# Reading an antibody interface with CsoR

The target is CsoR, a copper-sensing transcriptional repressor from the Patescibacteria group. The site is a mostly helical surface with a short loop, and the binder is an antibody Fv.

Target sequence: MKSKKSARTSEKRVLHRIKIARGHLNTVLKMAEEGRYCIDVINQSRAVQNALKEADYLILKNHLETCVVDFIKQGKTKTSVEEVMKVFKNNR

Starting Fv: VH: QVQLQQSGPGLVKPSQTLSLTCTVAGGSINLKKHAWSWIRQPAGKGLEWIGRIVYRGKTFYNPSLKSRVTISVDTSKNQFSLRLSSVTAEDTAVYYCARDESSATNGLIGMAVWGKGTTVTVSS VL: AIRMTQSPSSLSASVGDRVTITCQASQDIVNNLNWYQQKPGKAPKLLIYVASNLATGVPSRFSGSGFGTDFTFTISSLQPEDIATYYCQQFNSLTDTFGQGTKLEIK

The site runs along a helix from target K19 to E34, through the loop G35, R36 and Y37, and on to the helical residues D40, Q44 and A47. Binder residues carry the label VH or VL and are numbered sequentially along each chain; residues without either label belong to CsoR. Every structure and binding effect here is computed, and none is measured. Each variant is built on and compared with the current lead, initially the starting Fv.

## The VH loops and their VL neighbours

What happens when CDR-H2 takes VH V54T and VH K58R?

Result: The variant is predicted to bind much more weakly. In the current lead, VH V54 rests against R36 and VH K58 against E34. Threonine adds polarity and arginine enlarges the charged tip, either of which might disturb that fit, but the variant has no reliable pose to inspect.

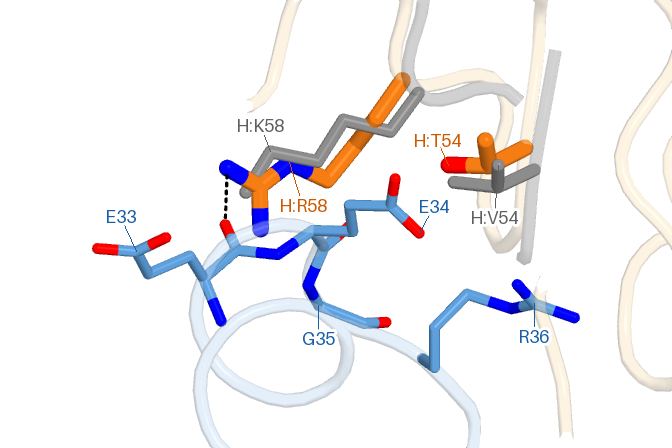
VH K58R and VH V54T near target E34 and R36, with old side chains gray, new ones orange and target residues blue. In every panel, a dashed line is a polar contact in that particular model; the discussion ignores those that don't recur across predictions.

How do VH F60Y in CDR-H2 and VH G107H in CDR-H3 affect the complex?

Result: The pair is predicted to destabilize it. VH F60 lies against E34, and the VH G107 backbone hydrogen-bonds to Q44. Replacing glycine may restrict the loop's shape, although the new contacts are too uncertain to tell.

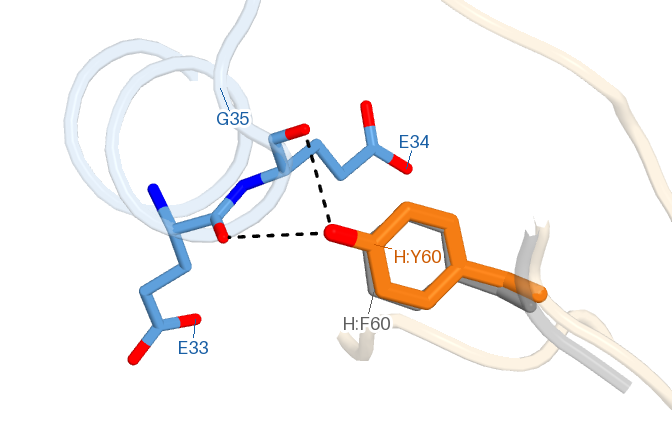
VH F60Y beside target E33, E34 and G35.

What follows from VH S103R in CDR-H3 with VL S93N in CDR-L3?

Result: Predicted affinity is about unchanged, and the current lead stays. VH S103 gives up its backbone hydrogen bond to Q44, with the arginine only grazing M31 and Q44. VL N93 keeps the backbone bond to K30, as suits a contact that needs no particular side chain.

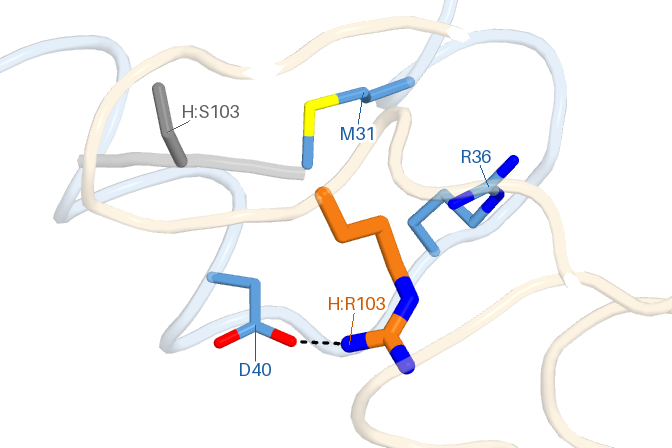
VH S103R near target M31, R36 and D40, with the old binder laid onto the new pose.

What if CDR-L1 receives VL D28Q and VL V30N?

Result: The modelled interaction gets far weaker. VL D28 forms a salt bridge with R22, while VL V30 sits against R22, G23 and N26. The variant cannot be placed with confidence, but removing both a complementary charge and a nonpolar contact plausibly loosens this patch.

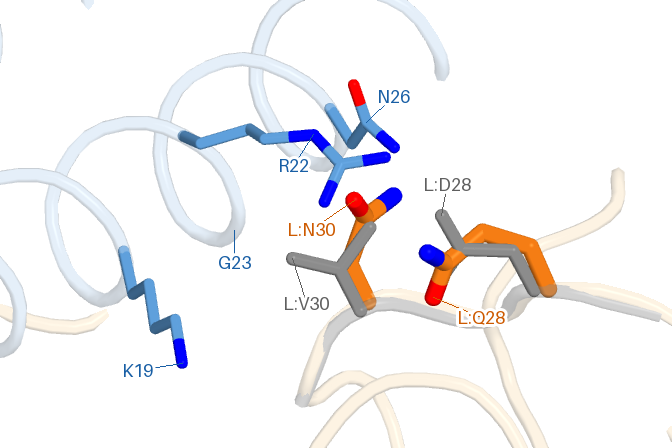
VL V30N and VL D28Q near target R22, G23 and N26, with the variant laid onto the earlier pose.

How does VH A104H in CDR-H3 fare alongside VL F91Q in CDR-L3?

Result: The variant is predicted to bind about as tightly as the current lead and is not kept. The backbone bond from VH A104 to Q44 gives way to faint histidine contacts with Q44 and A47. VL Q91 retains the backbone bond to K30, suggesting that this bond does not need the aromatic ring.

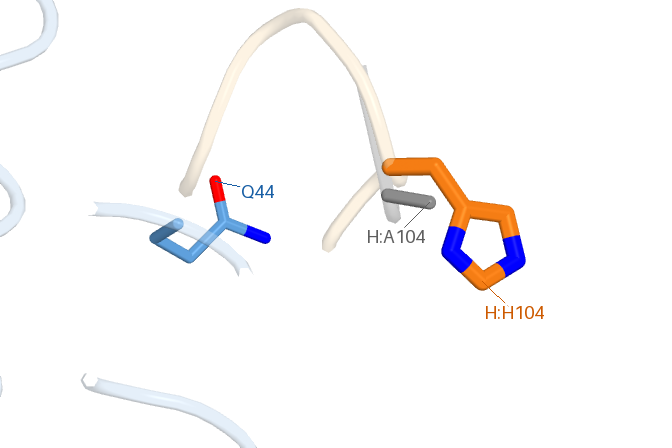
VH A104H beside target Q44.

What do the larger side chains of VH V54W and VH A104L do?

Result: They are expected to reduce affinity sharply. The original residues contact R36 and, through the backbone, Q44, respectively. Tryptophan may crowd the target loop, but without a dependable pose neither change can be singled out.

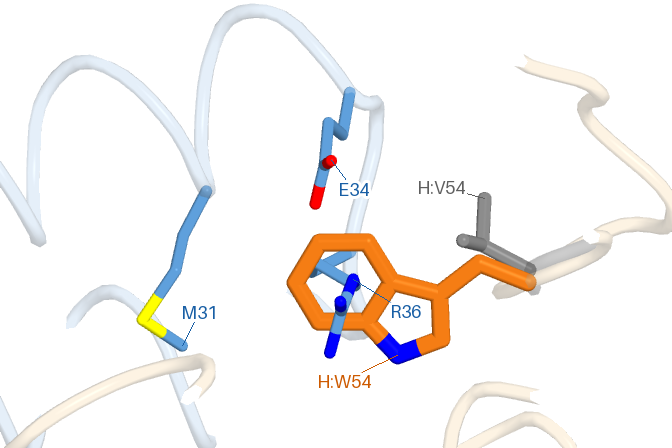
VH V54W near target M31, E34 and R36, with the variant laid onto the earlier pose.

## The target loop and the helix leading into it

What is the effect of VH K32T in CDR-H1 with VL L94F in CDR-L3?

Result: Much weaker binding is predicted. VH K32 lies along Y37, and VL L94 meets E33 and E34. Threonine may lack the reach of lysine, and a rigid ring may fit less easily than leucine, though no trustworthy structure confirms either idea.

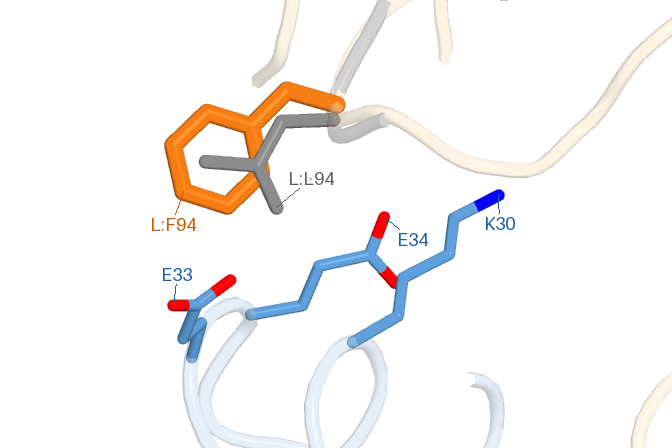
VL L94F near target K30, E33 and E34.

How does the complex respond to VH Y55I in CDR-H2 and VL V30E?

Result: These changes are predicted to destabilize it greatly. VH Y55 covers R36 and Y37, both natural partners for an aromatic ring. VL V30E puts a charge where valine packs against R22, G23 and N26. The new arrangement is unresolved, so a salt bridge to R22 cannot be assumed.

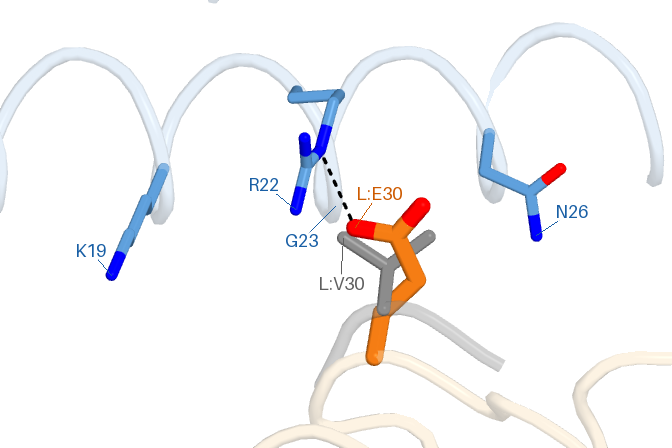
VL V30E near target K19, R22, G23 and N26.

What comes of VH L108W in CDR-H3 together with VL L94Q?

Result: The modelled interaction becomes much weaker. VH L108 nestles among T27, K30 and M31, with VL L94 next door on E33 and E34. No convincing pose emerges; excess bulk at the first position or added polarity at the second could be responsible.

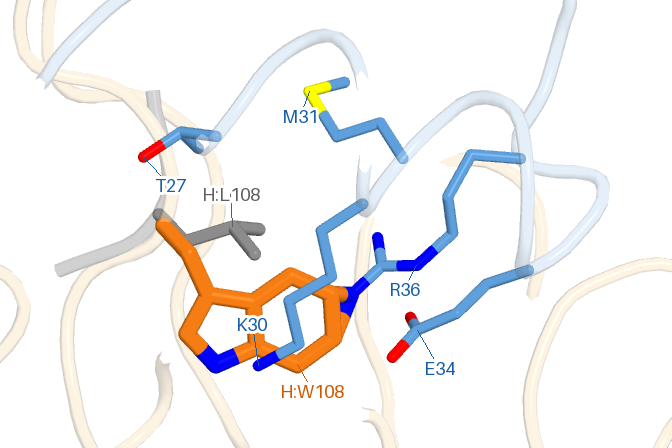
VH L108W near target T27, K30 and M31.

What about VH A35W in CDR-H1 with VH R52Y in CDR-H2?

Result: The variant is predicted to bind more weakly. Tryptophan packs against R36, which alanine hardly reaches. Tyrosine removes a positive charge near K30 and R36, but trades the salt bridge with E34 for a hydrogen bond and packing. VL L94 also loses E33. The salt bridge may be worth more than the relief from repulsion.

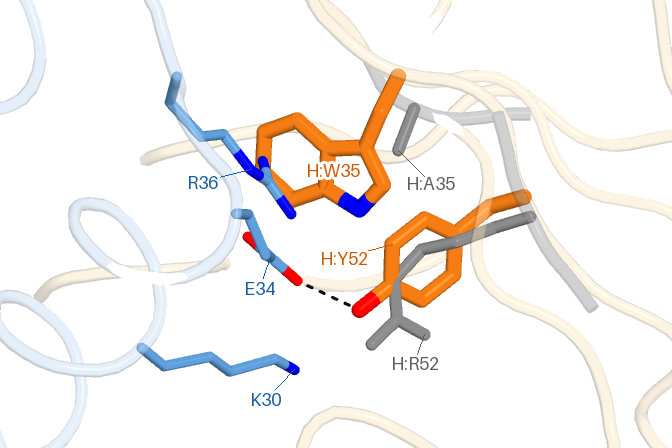
VH R52Y and VH A35W near target K30, E34 and R36.

What happens with two new arginines, VH F60R and VH L108R?

Result: The pair is expected to reduce affinity. VH R60 only brushes E33 and E34, where phenylalanine rests on E34. VH R108 replaces leucine's packing with a positive charge close to K30, and the salt bridge from VL D96 to K30 disappears. New packing by VH R52 and VH V54 on E34, and VL L94 on K30, apparently cannot compensate.

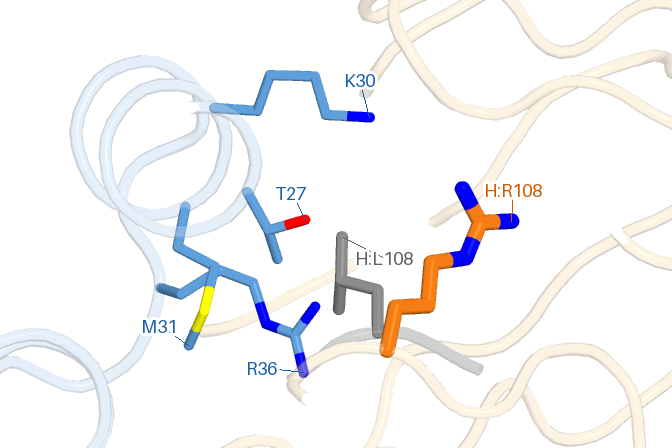
VH L108R near target T27, K30, M31 and R36.

How does VH Y55Q perform with VH A104L?

Result: Predicted binding is far weaker. The changes remove the ring lying on R36 and Y37 and enlarge a residue whose backbone bonds to Q44, leaving no reliable pose. Both replacements of VH Y55 accompany large predicted losses, which suggests that the ring matters, although neither is tested alone.

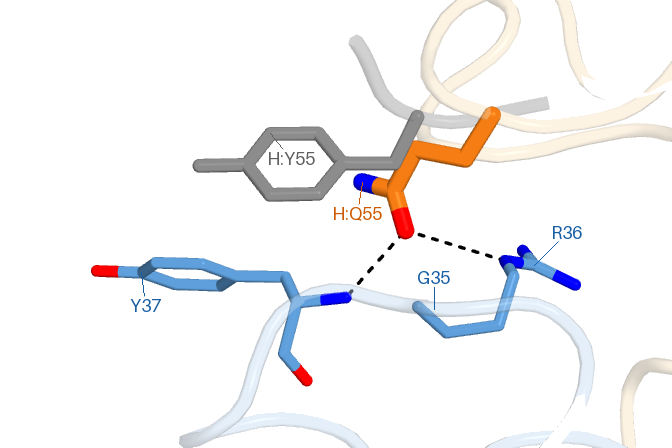
VH Y55Q beside target G35, R36 and Y37.

## CDR-H3 and the VL loops along the helices

What do VH A104P and VL S93T do together?

Result: This variant is predicted to bind more tightly and becomes the current lead, so both changes carry forward. VH P104 keeps the backbone bond to Q44, and VL T93 keeps the one to K30. These unchanged contacts do not explain the gain. Proline and branched threonine may help hold their loops in a suitable shape.

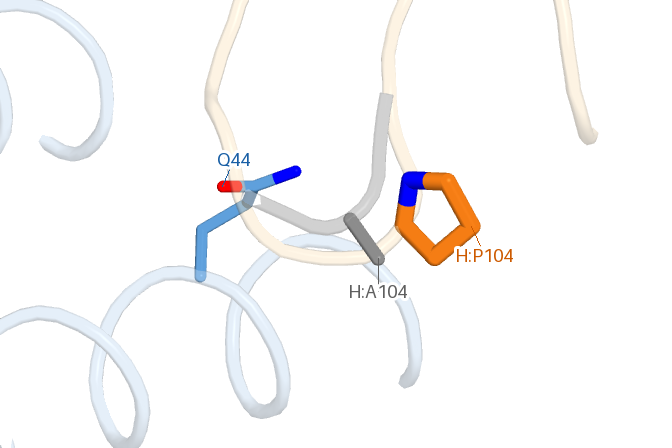
VH A104P beside target Q44.

What follows from VL N32K in CDR-L1 and VL D96E in CDR-L3?

Result: The changes are predicted to destabilize the complex severely. VL K32 keeps a hydrogen bond to T27, adds one to the G23 backbone and packs against both, while VL E96 preserves the salt bridge to K30. The contacts leave the loss unexplained; the longer side chains may bring strain, or the lysine charge may be costly to bury.

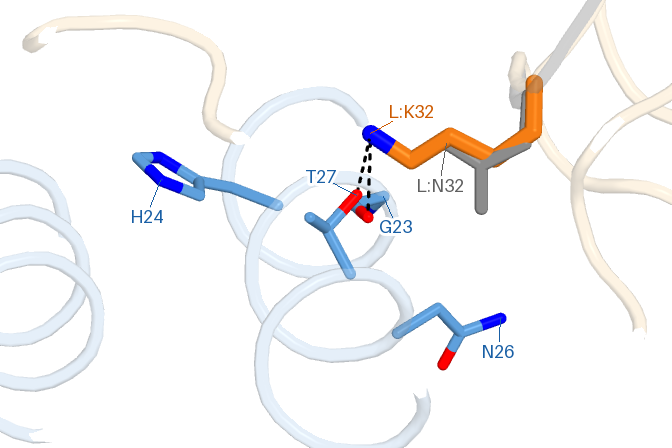
VL N32K near target G23, H24, N26 and T27.

How do VH K32Q and VH L108D fare?

Result: A large reduction in affinity is expected. VH Q32 still lies on Y37, but VH D108 makes no lasting contact where leucine meets T27, K30 and M31. VH S103, VH P104 and VH G107 all lose their backbone bonds to Q44, though the proline now packs there. New hydrogen bonds join VH K58 to the E33 backbone and VH S102 to R36. Losing the leucine probably unsettles CDR-H3, but the pair does not isolate that effect.

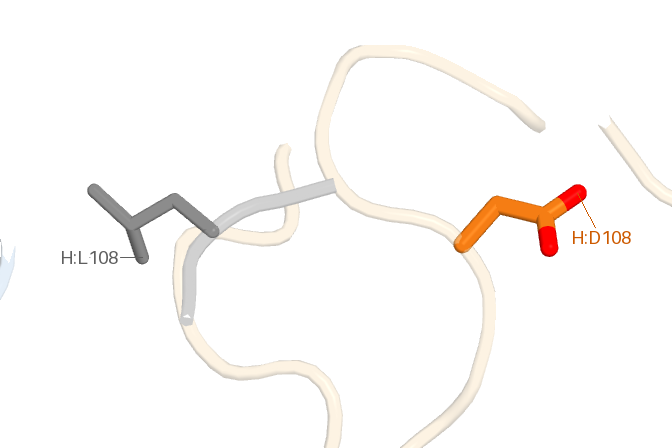
VH L108D, with the old binder laid onto the new pose and no target residue near enough to draw.

What is the effect of VH N106F in CDR-H3 with VL N92A in CDR-L3?

Result: The modelled interaction gets stronger, and both changes join the current lead. VH N106 only skims H24 and Q44, whereas phenylalanine packs against nonpolar I20. VL A92 bonds to N26 through its backbone, replacing the asparagine's hydrogen bond.

The surrounding contacts shift too. The backbones of VH T105 and VH L108 gain bonds to H24 and T27, respectively, and VH V54 reaches E34. VH P104 and VH G107 lose their bonds to Q44, and VL N32 its bond to T27. The new hydrophobic contact may draw CDR-H3 toward the helix bearing I20, but either change could contribute to the gain.

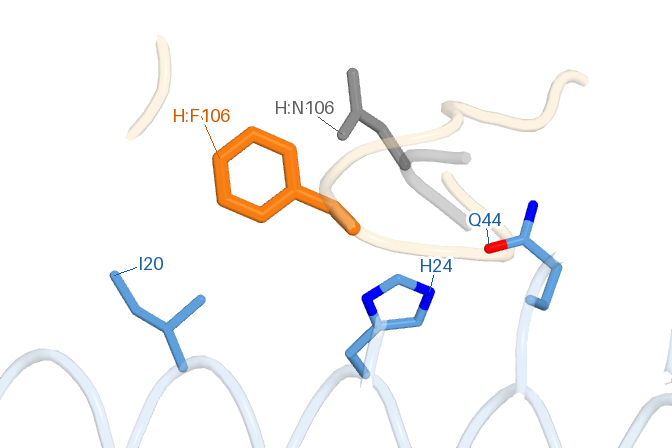
VH N106F near target I20, H24 and Q44.

What if CDR-L3 takes VL A92M and VL L94Q?

Result: Weaker binding is predicted, so the current lead stays. VL M92 retains the backbone bond to N26 and adds packing there, while VL V30 loses its own contact with N26. VL Q94 keeps E34 but gives up E33, and VH V54 loses E34. Methionine may simply displace a neighbour, and glutamine may cover the helix end less well than leucine.

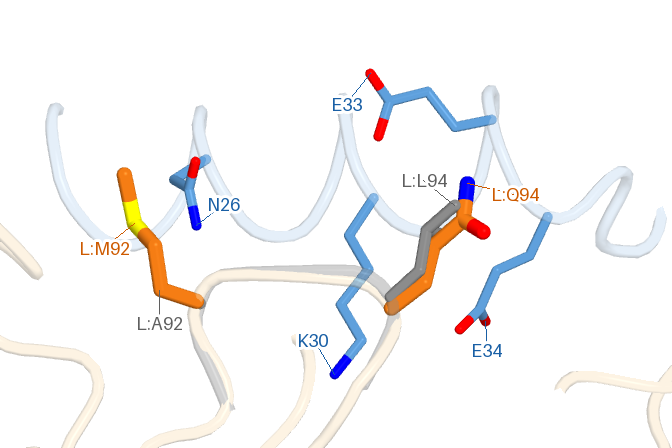
VL L94Q and VL A92M near target N26, K30, E33 and E34.

## The whole interface

The best design overall carries VH A104P, VH N106F, VL N92A and VL S93T. It is predicted to bind much more tightly than the starting Fv, with moderate confidence in the modelled interface.

Final Fv: VH: QVQLQQSGPGLVKPSQTLSLTCTVAGGSINLKKHAWSWIRQPAGKGLEWIGRIVYRGKTFYNPSLKSRVTISVDTSKNQFSLRLSSVTAEDTAVYYCARDESSPTFGLIGMAVWGKGTTVTVSS VL: AIRMTQSPSSLSASVGDRVTITCQASQDIVNNLNWYQQKPGKAPKLLIYVASNLATGVPSRFSGSGFGTDFTFTISSLQPEDIATYYCQQFATLTDTFGQGTKLEIK

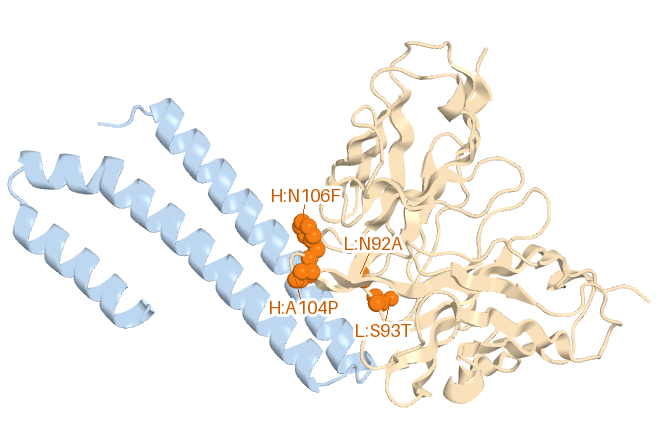
The final complex, with CsoR pale blue, the Fv pale orange and side chains that differ from the start shown as orange spheres.

The predictions favor nonpolar side chains along the helix leading into the target loop: an aromatic VH F106 on I20, a medium-sized VH L108 among T27, K30 and M31, a compact VL V30 by G23, and VL L94 against E33 and E34. Complementary charges accompany this packing, pairing VL D28 with R22, VL D96 with K30 and VH R52 with E34. Around the loop, the models favor keeping VH V54 small, VH Y55 aromatic over R36 and Y37, and VH F60 against E34.

Positions that bond through the backbone, including VH 103 and VL 91 to 93, appear more tolerant of change. The preferred combinations are VH P104 with VL T93, and VH F106 with a small VL A92.

The predictions argue against charge or extra bulk at VH 108, polar replacements at VL 30 and VL 94, and lengthening VL N32 and VL D96 together. Added contacts alone are a poor guide to predicted affinity. Because every variant changes two residues, each preference at a single position remains an inference.